# Side-chain substitutions in a nanobody directed at a Fusarium HNH nuclease domain protein

The target is an HNH nuclease domain-containing protein from Fusarium, possibly represented here by a single domain. The binder is a 118-residue nanobody. All structures and effects on binding are computed estimates, with no experimental test behind them.

Target sequence: MATIDRASNSRSNPPSRTDMILAMNDPYMQQIIDGTKTYEFRKYSMAGIQRIWFYRTAPHSAITHICPVNQAATRNPGDEPLPEDGLGNKEYNEKHTDYQGYDYAYRINGVYEINAEGGKGITWAMMRDEHGMKIAPRGRVTVPESMVAQYRLEDQKKIL

Starting nanobody: QVQLQESGGGLVQPGGSLRLSCIASGRISSSMVLGWFRQVPGKERTFVSGITNFKDKTYYVNSVKGRFTISRDRAKNTVYLQMNSLKPEDTAVYYCAASPAPRELPYWGQGTQVTVSS

Modelled complex:
């Protein structure tokens, strides 16, 4: 039963339940790469997400990095504050006006560089043509299972 | 909340240099990235260089790395962009920016024209 279902999954490309694409502008992507930015702050919950695939915006226009994450921290009464040694963590804890509504904090537990297309990453053309994606990422987008299968975290270059 | 005043644009020949300045006033949080974006007519503003208020870390788009240097004078609340070895493709309006959070709109200056032409 389960083994038969493995073969049939190649006919549909369902979204991963554990992986999410997020668009990320520079310099924020560079801050993730150098370890200065230790948390990703969101206004919504991405419950169950274990990895974020960062679509680095123009001029890169590609998914360049995969980052494992913790389940979201929150900042409700009684919750632990974030360590304040990372960029924006103090402002998040203090509910600074620039962080209004960013109630979900995902700890970035590592940074893995995708080395596809000669170092360009997974380009929009590859997402469209090889994985059936219809719209280039502008916000959050689920990762197709075909991409998760092709680009295993352990096969990428860990840089943090 | 933050006001930005840039200066220092102009016309230079290829290979020349310019220095842009941006005076920031208002409350600058530790999470803010101060820096520069540029815009060519008909295109979106794109990141050029930034310096964090937290620990003064610098960031550059690859096309300017090694040619442009961002720096700041904390006492004067001023950010500088030293632009060397300028190329015609650097021609743009340069905007000083203060970027509070990744998905929040930056605070913008008025823009200063940089034109690199022989």

The site includes helical P27, Y28, Q30, Q31, D34 and E91, strand residues A23, M24, E40 and R42, and loop residues such as L87, H96, D98, Y99 and Y102. Numbering is sequential along each chain, without an antibody scheme. Every substitution is in the nanobody, and each mutant is compared with the baseline, the best design up to that point.

## 1. K55→R and S99→N

K55 in CDR2 has no steady contact, and S99 in CDR3 grazes target Y28. The predicted consequence of K55→R with S99→N is greatly weakened binding. The mutant cannot be placed reliably on the target. The sparse original contacts do not explain this, and neither substitution can be singled out.

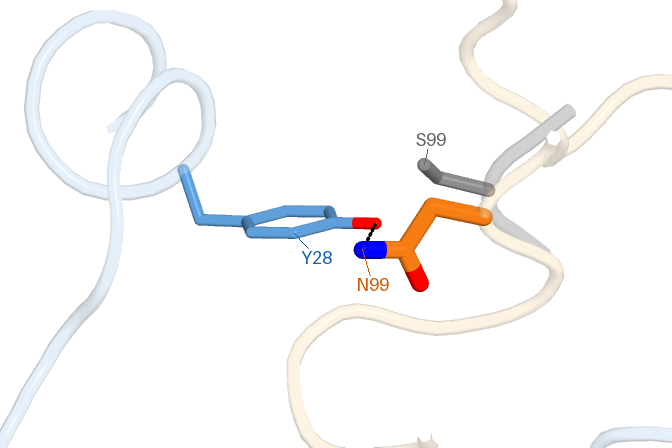
S99→N near target Y28, with the old side chain gray, the new one orange and target residues blue. Dashes in these pictures mark polar contacts in a single prediction; only those that persist from model to model count as bonds in the text.

## 2. Y59→H

Y59 in CDR2 lies against target P27, Q30, Q31 and D34 and hydrogen-bonds to D34 and T36. Bearing Y59→H, the binder is predicted to bind far less strongly. No dependable pose emerges. Histidine's smaller ring probably cannot cover this helical surface while reaching the partners of the tyrosine hydroxyl.

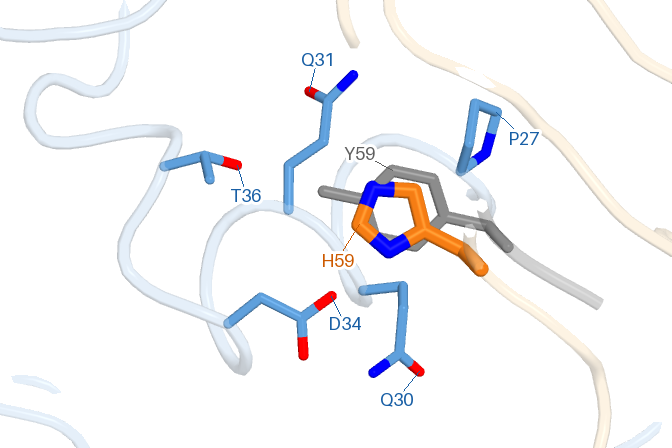
Y59→H with target P27, Q30, Q31, D34 and T36.

## 3. S29→Y and R103→H

S29 in CDR1 rests against target H96. R103 in CDR3 hydrogen-bonds to the backbone of target A23 and lies against the similarly charged R42. Once S29→Y and R103→H are in the sequence, predicted affinity is lower. The pose is uncertain, so added bulk at 29 and lost reach at 103 both remain possible causes.

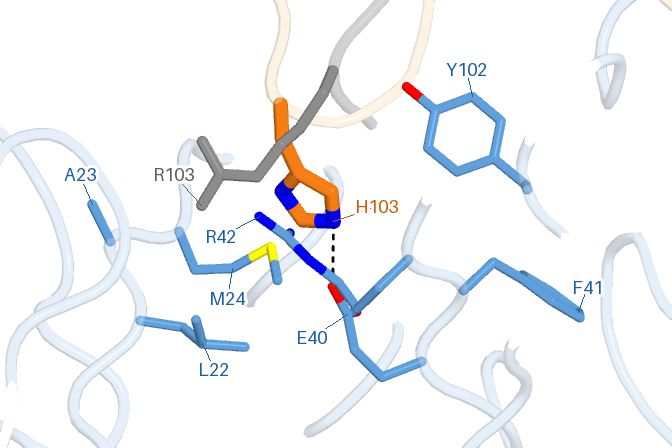
R103→H with target A23, M24, E40, R42 and Y102.

## 4. P102→Y

P102 in CDR3 brushes target K37. Our model suggests that P102→Y hinders recognition of the target. The tyrosine only skims target Y28, E40, F41 and R42. Binder S29 gains a hydrogen bond to target D98, but S30 loses its backbone bond to target E91. The ring may offer too little to repay the loss of proline's restraint on the loop.

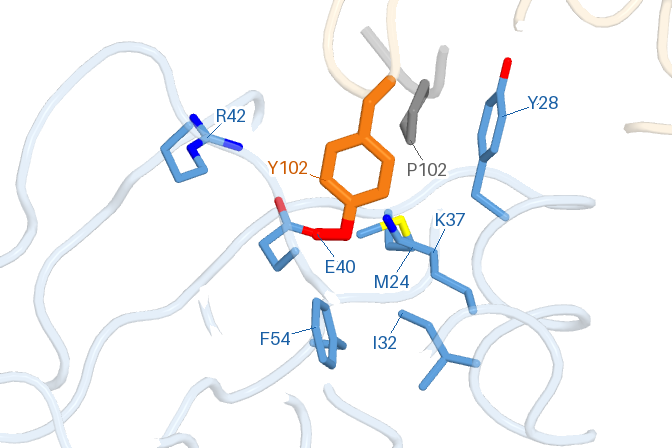
P102→Y with target Y28, K37, E40 and R42.

## 5. Y59→L

Y59→L replaces the CDR2 tyrosine that covers target P27, Q30 and Q31 and hydrogen-bonds to D34 and T36. Its modelled consequence is severely weakened binding, with no trustworthy pose. Leucine is hydrophobic but cannot form side-chain hydrogen bonds. Together with the histidine result, this suggests that the patch favors a long aromatic with a polar tip.

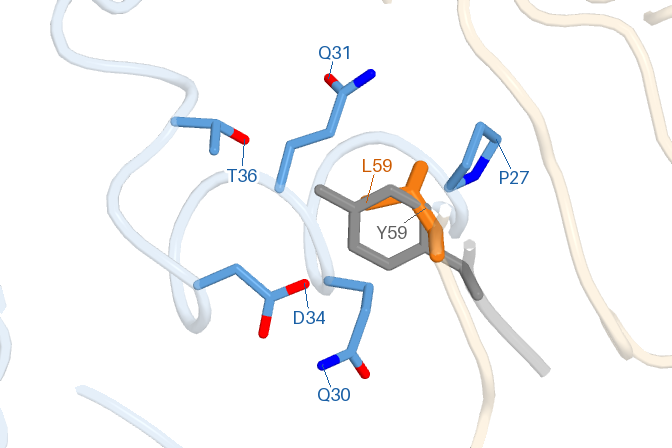
Y59→L with target P27, Q30, Q31, D34 and T36.

## 6. S29→R

The small CDR1 residue S29 touches target H96. With S29→R, the binder is expected to bind much less strongly. The complex has no reliable arrangement. Although target E91 and D98 offer negative charge nearby, arginine may be too large for this position.

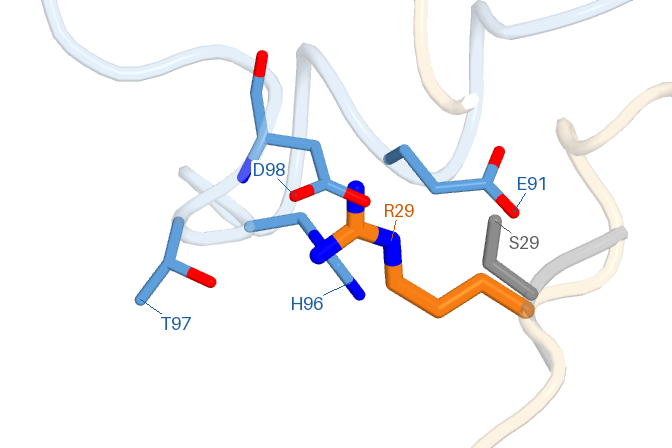
S29→R laid onto the earlier design's pose, with target E91, H96, T97 and D98.

## 7. R103→Y

R103 reaches the backbone of target A23 and sits against R42. Once R103→Y is present, computed affinity is lower. The tyrosine contacts target E40, R42 and Y102, hydrogen-bonding to E40 and R42, and binder S29 bonds to target D98. However, binder S29 leaves target H96, S30 loses its backbone bond to target E91, and A101 leaves target Y99. The rigid ring seems to gain local contacts at the expense of the wider fit.

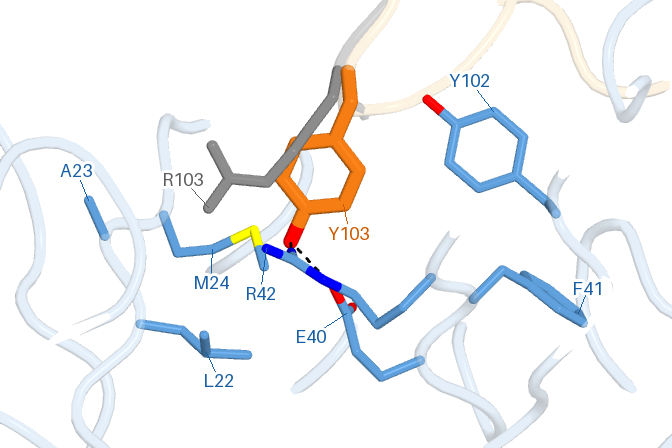
R103→Y with target A23, M24, E40, R42 and Y102.

## 8. S30→D

S30 in CDR1 hydrogen-bonds to target E91 through both backbone and side chain. Our model suggests that S30→D enhances recognition, and this mutant becomes the baseline. Aspartate keeps only the backbone bond. Binder S31 now lies against target L87 instead of Y99, while binder F54 leaves L87. These contacts do not readily explain the gain, particularly with an acid placed near a glutamate, though CDR1 may sit more favorably.

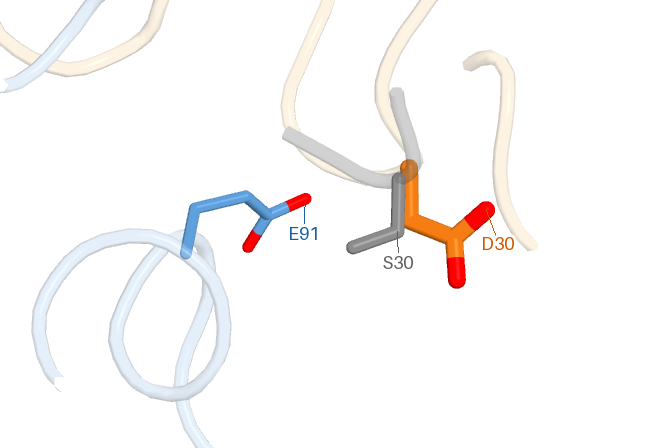
S30→D beside target E91.

## 9. V33→T and E104→D

V33 in CDR1 touches target P27, and in this baseline the backbone of CDR3 residue E104 hydrogen-bonds to target N25. The predicted consequence of V33→T with E104→D is greatly strengthened binding, and both are carried forward alongside D30. Threonine, shaped much like valine, keeps the P27 contact and adds a hydrogen bond to target Q31. The shorter aspartate bonds to target Y102. Either polar group could contribute, and their shares cannot be separated.

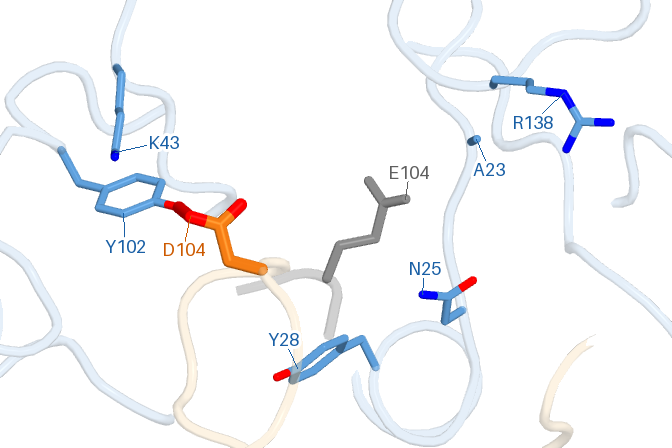
E104→D with target N25, Y28, K43 and Y102.

## 10. Y59→P and R103→N

Y59 spans the target surface from P27 to T36. R103, still near target R42, now lies along A23, M24 and Y28 and bonds to the A23 backbone. Bearing Y59→P and R103→N, the binder is predicted to bind less strongly. Proline retains only target Q30, and asparagine bonds to target N25. Binder S31 also loses target L87 and E91, despite new contacts elsewhere. Both shorter side chains probably give up useful surface.

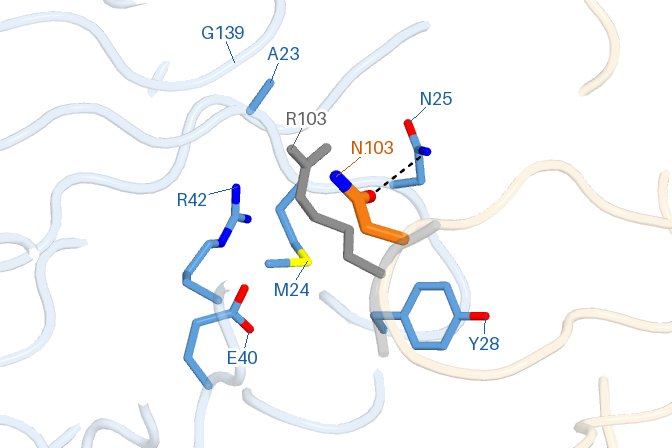
R103→N with target A23, M24, N25, Y28 and R42.

## 11. S31→Y and R103→L

S31 in CDR1 touches target L87 and hydrogen-bonds to E91 and Y99, while R103 extends along target A23, M24 and Y28. Once S31→Y and R103→L are introduced, expected affinity is far lower. The tyrosine meets target E91, H96, D98 and Y99, bonding to D98, but leucine only grazes target Y28 and Y102. Binder S29, T33 and P100 lose contacts with target H96, P27 and Y28, respectively. Either substitution might unsettle the loops.

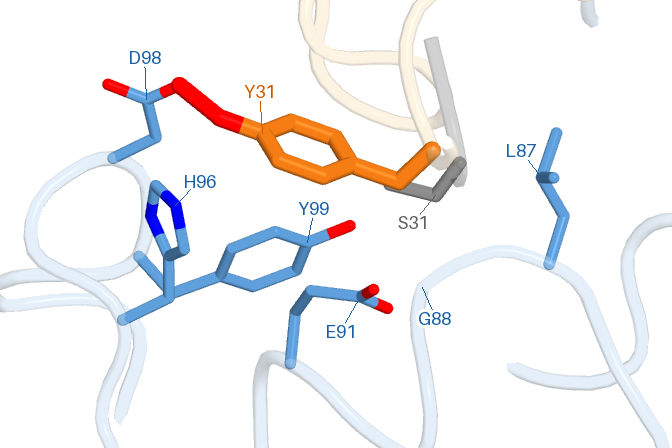
S31→Y with target L87, E91, H96, D98 and Y99.

## 12. P100→G and Y107→F

In CDR3, P100 rests against target D98 and bonds through its backbone to target Y28, while Y107 hydrogen-bonds to D98. Our model suggests that P100→G with Y107→F severely hinders recognition. Glycine keeps only the backbone bond, and phenylalanine, lacking the hydroxyl, has no steady contact. Binder D30 also comes close to the like charge of target E91. Losing both holds on D98 plausibly matters, as may glycine's flexibility.

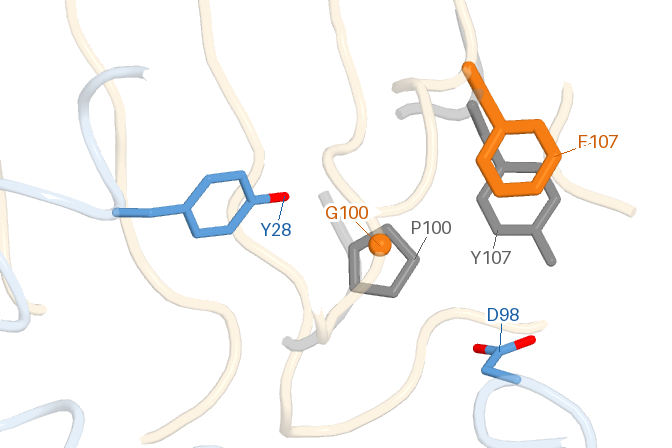
P100→G and Y107→F with target Y28 and D98.

## 13. S29→N

S29 continues to rest against target H96. The computed consequence of S29→N is essentially preserved binding, and the baseline keeps serine. Asparagine hydrogen-bonds to H96, and binder R103 gains a salt bridge to target E40, while binder S31 loses target L87 and a hydrogen bond to E91. Gains and losses appear to balance, suggesting room for a compact polar residue.

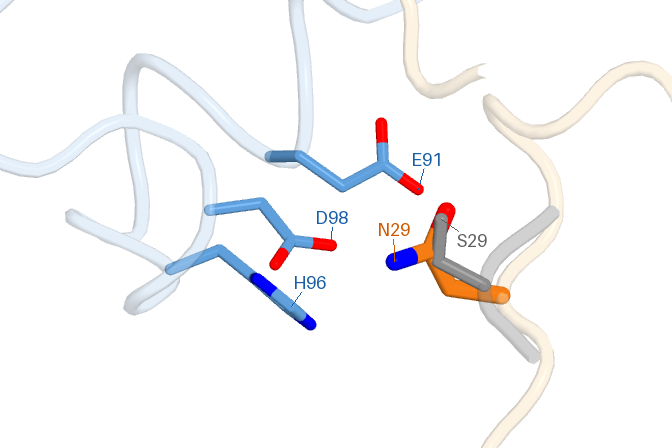
S29→N with target E91, H96 and D98.

## 14. S31→I

S31 sits against target L87 and hydrogen-bonds to E91 and Y99. Bearing S31→I, the binder is modelled as binding far less strongly. The pose shifts and isoleucine makes no steady contact. Other contacts form, but binder S29, T33 and P100 lose target H96, P27 and Y28. A larger, branched side chain without a hydroxyl probably fits poorly in this polar spot.

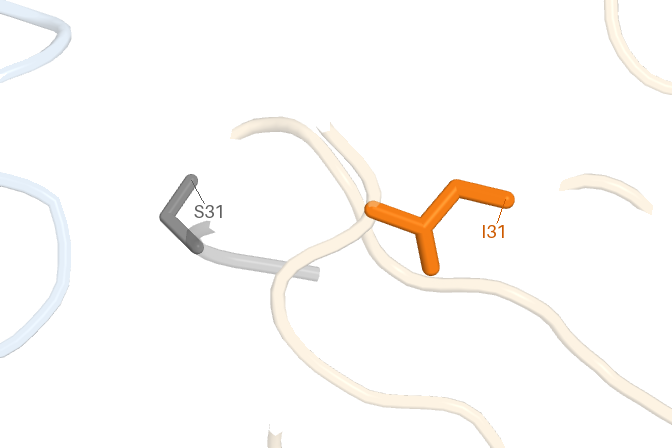
S31→I with the old binder laid onto the new pose, where no target residue is close enough to be drawn.

## 15. R103→L and D104→F

R103 lies along target A23, M24 and Y28, and its CDR3 neighbor D104 hydrogen-bonds to target Y102. Once R103→L and D104→F are in place, predicted affinity is lower. Leucine meets target Y102 and phenylalanine meets target N25 and Y28, but binder S31, T33 and P100 lose target L87, P27 and Y28. The added hydrophobic contact apparently does not compensate for the lost polar interactions.

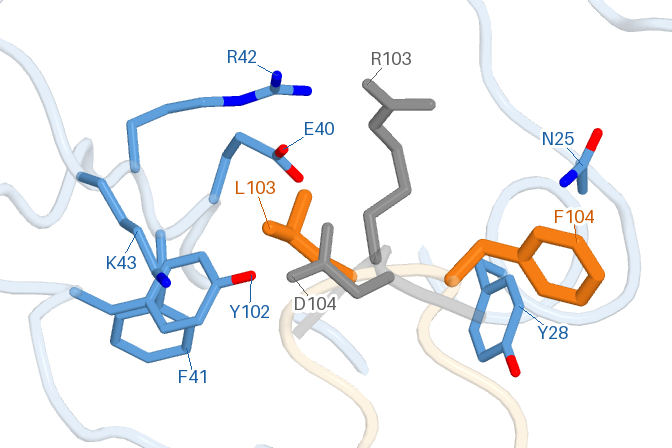
R103→L and D104→F with target N25, Y28, R42 and Y102.

## 16. R103→K

R103 bonds to the backbone of target A23 and touches A23, M24 and Y28, close to R42. Our model suggests that R103→K has little effect on recognition, and arginine is retained. Lysine instead touches target D98 and bonds through its backbone to target Y28, while binder A101 leaves target Y99. Length and positive charge may therefore matter more than arginine's particular partners.

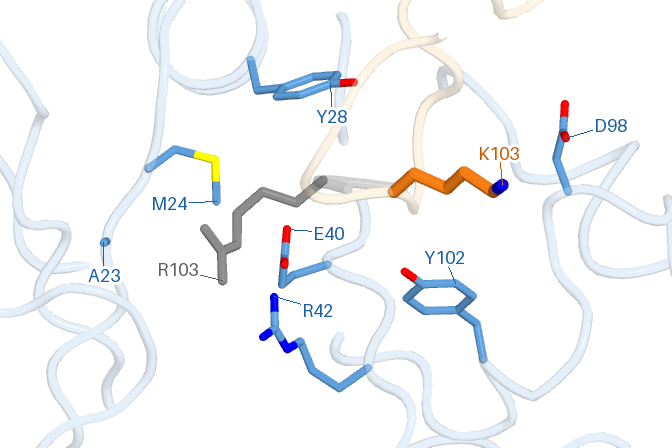
R103→K with target A23, M24, Y28, R42 and D98.

## 17. A101→S and P102→W

In CDR3, A101 touches target L87 and Y99. P102 now rests against target Y99 and Y102, with a backbone bond to target Y28. The expected consequence of A101→S with P102→W is greatly weakened binding. Serine meets target Y28 and L87, and tryptophan spreads over target F41, D98, Y99 and Y102. The backbone bonds from binder positions 100 and 102 to Y28 disappear. As with tyrosine at 102, a large ring may distort the loop, although serine could share responsibility.

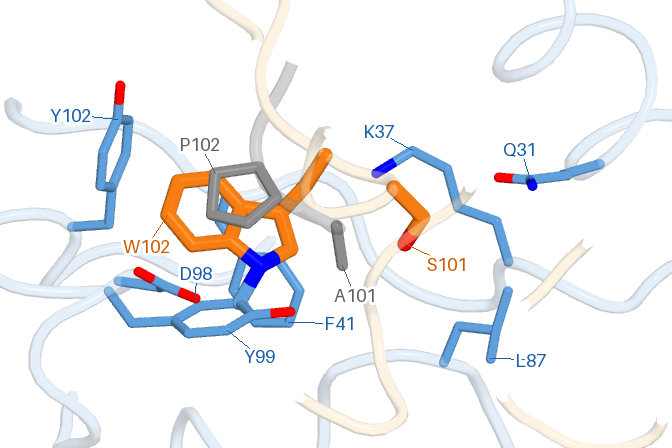
A101→S and P102→W with target F41, L87, D98, Y99 and Y102.

## The resulting design

The best design overall is mutant 9, carrying S30→D, V33→T and E104→D. It is predicted to bind far more strongly than the starting nanobody, and its interface is modelled with confidence.

Final nanobody: QVQLQESGGGLVQPGGSLRLSCIASGRISDSMTLGWFRQVPGKERTFVSGITNFKDKTYYVNSVKGRFTISRDRAKNTVYLQMNSLKPEDTAVYYCAASPAPRDLPYWGQGTQVTVSS

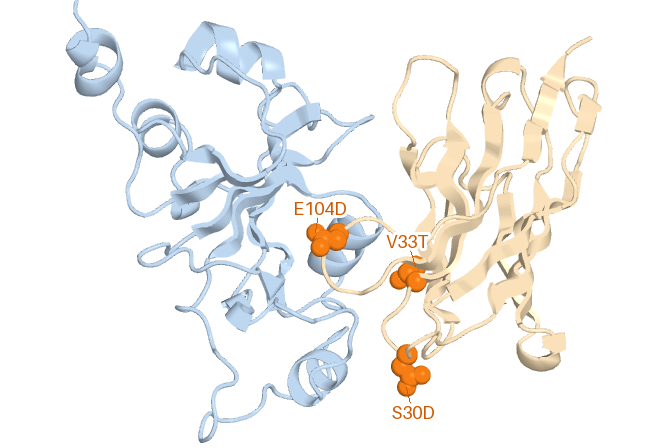
The final complex, with the target pale blue, the binder pale orange and the side chains at 30, 33 and 104 as orange spheres.

## What the target wants from a binder

At the target helix bearing P27, Q30, Q31 and D34, the predictions favor tyrosine at binder position 59, which combines broad contact with hydrogen bonding. Binder F47 and T33 also cover P27, T33 bonds to Q31, and binder K57 forms a salt bridge with D34.

Near target L87, E91, H96 and Y99, they favor compact polar CDR1 residues: serine or asparagine at 29, aspartate at 30 and serine at 31.

In CDR3, they favor keeping P100, A101 and P102 against target Y28, D98 and Y99, with arginine or lysine at 103. Binder D104 and Y107 supply hydrogen bonds to target Y102 and D98. Support for 33, 100, 101, 104 and 107 comes only from paired substitutions.

The predictions disfavor replacing Y59, placing bulky residues at 29, 31 or 102, and removing the long cationic side chain at 103. Large rings often find new contacts here while displacing existing ones, so a substitution is best judged across the whole interface.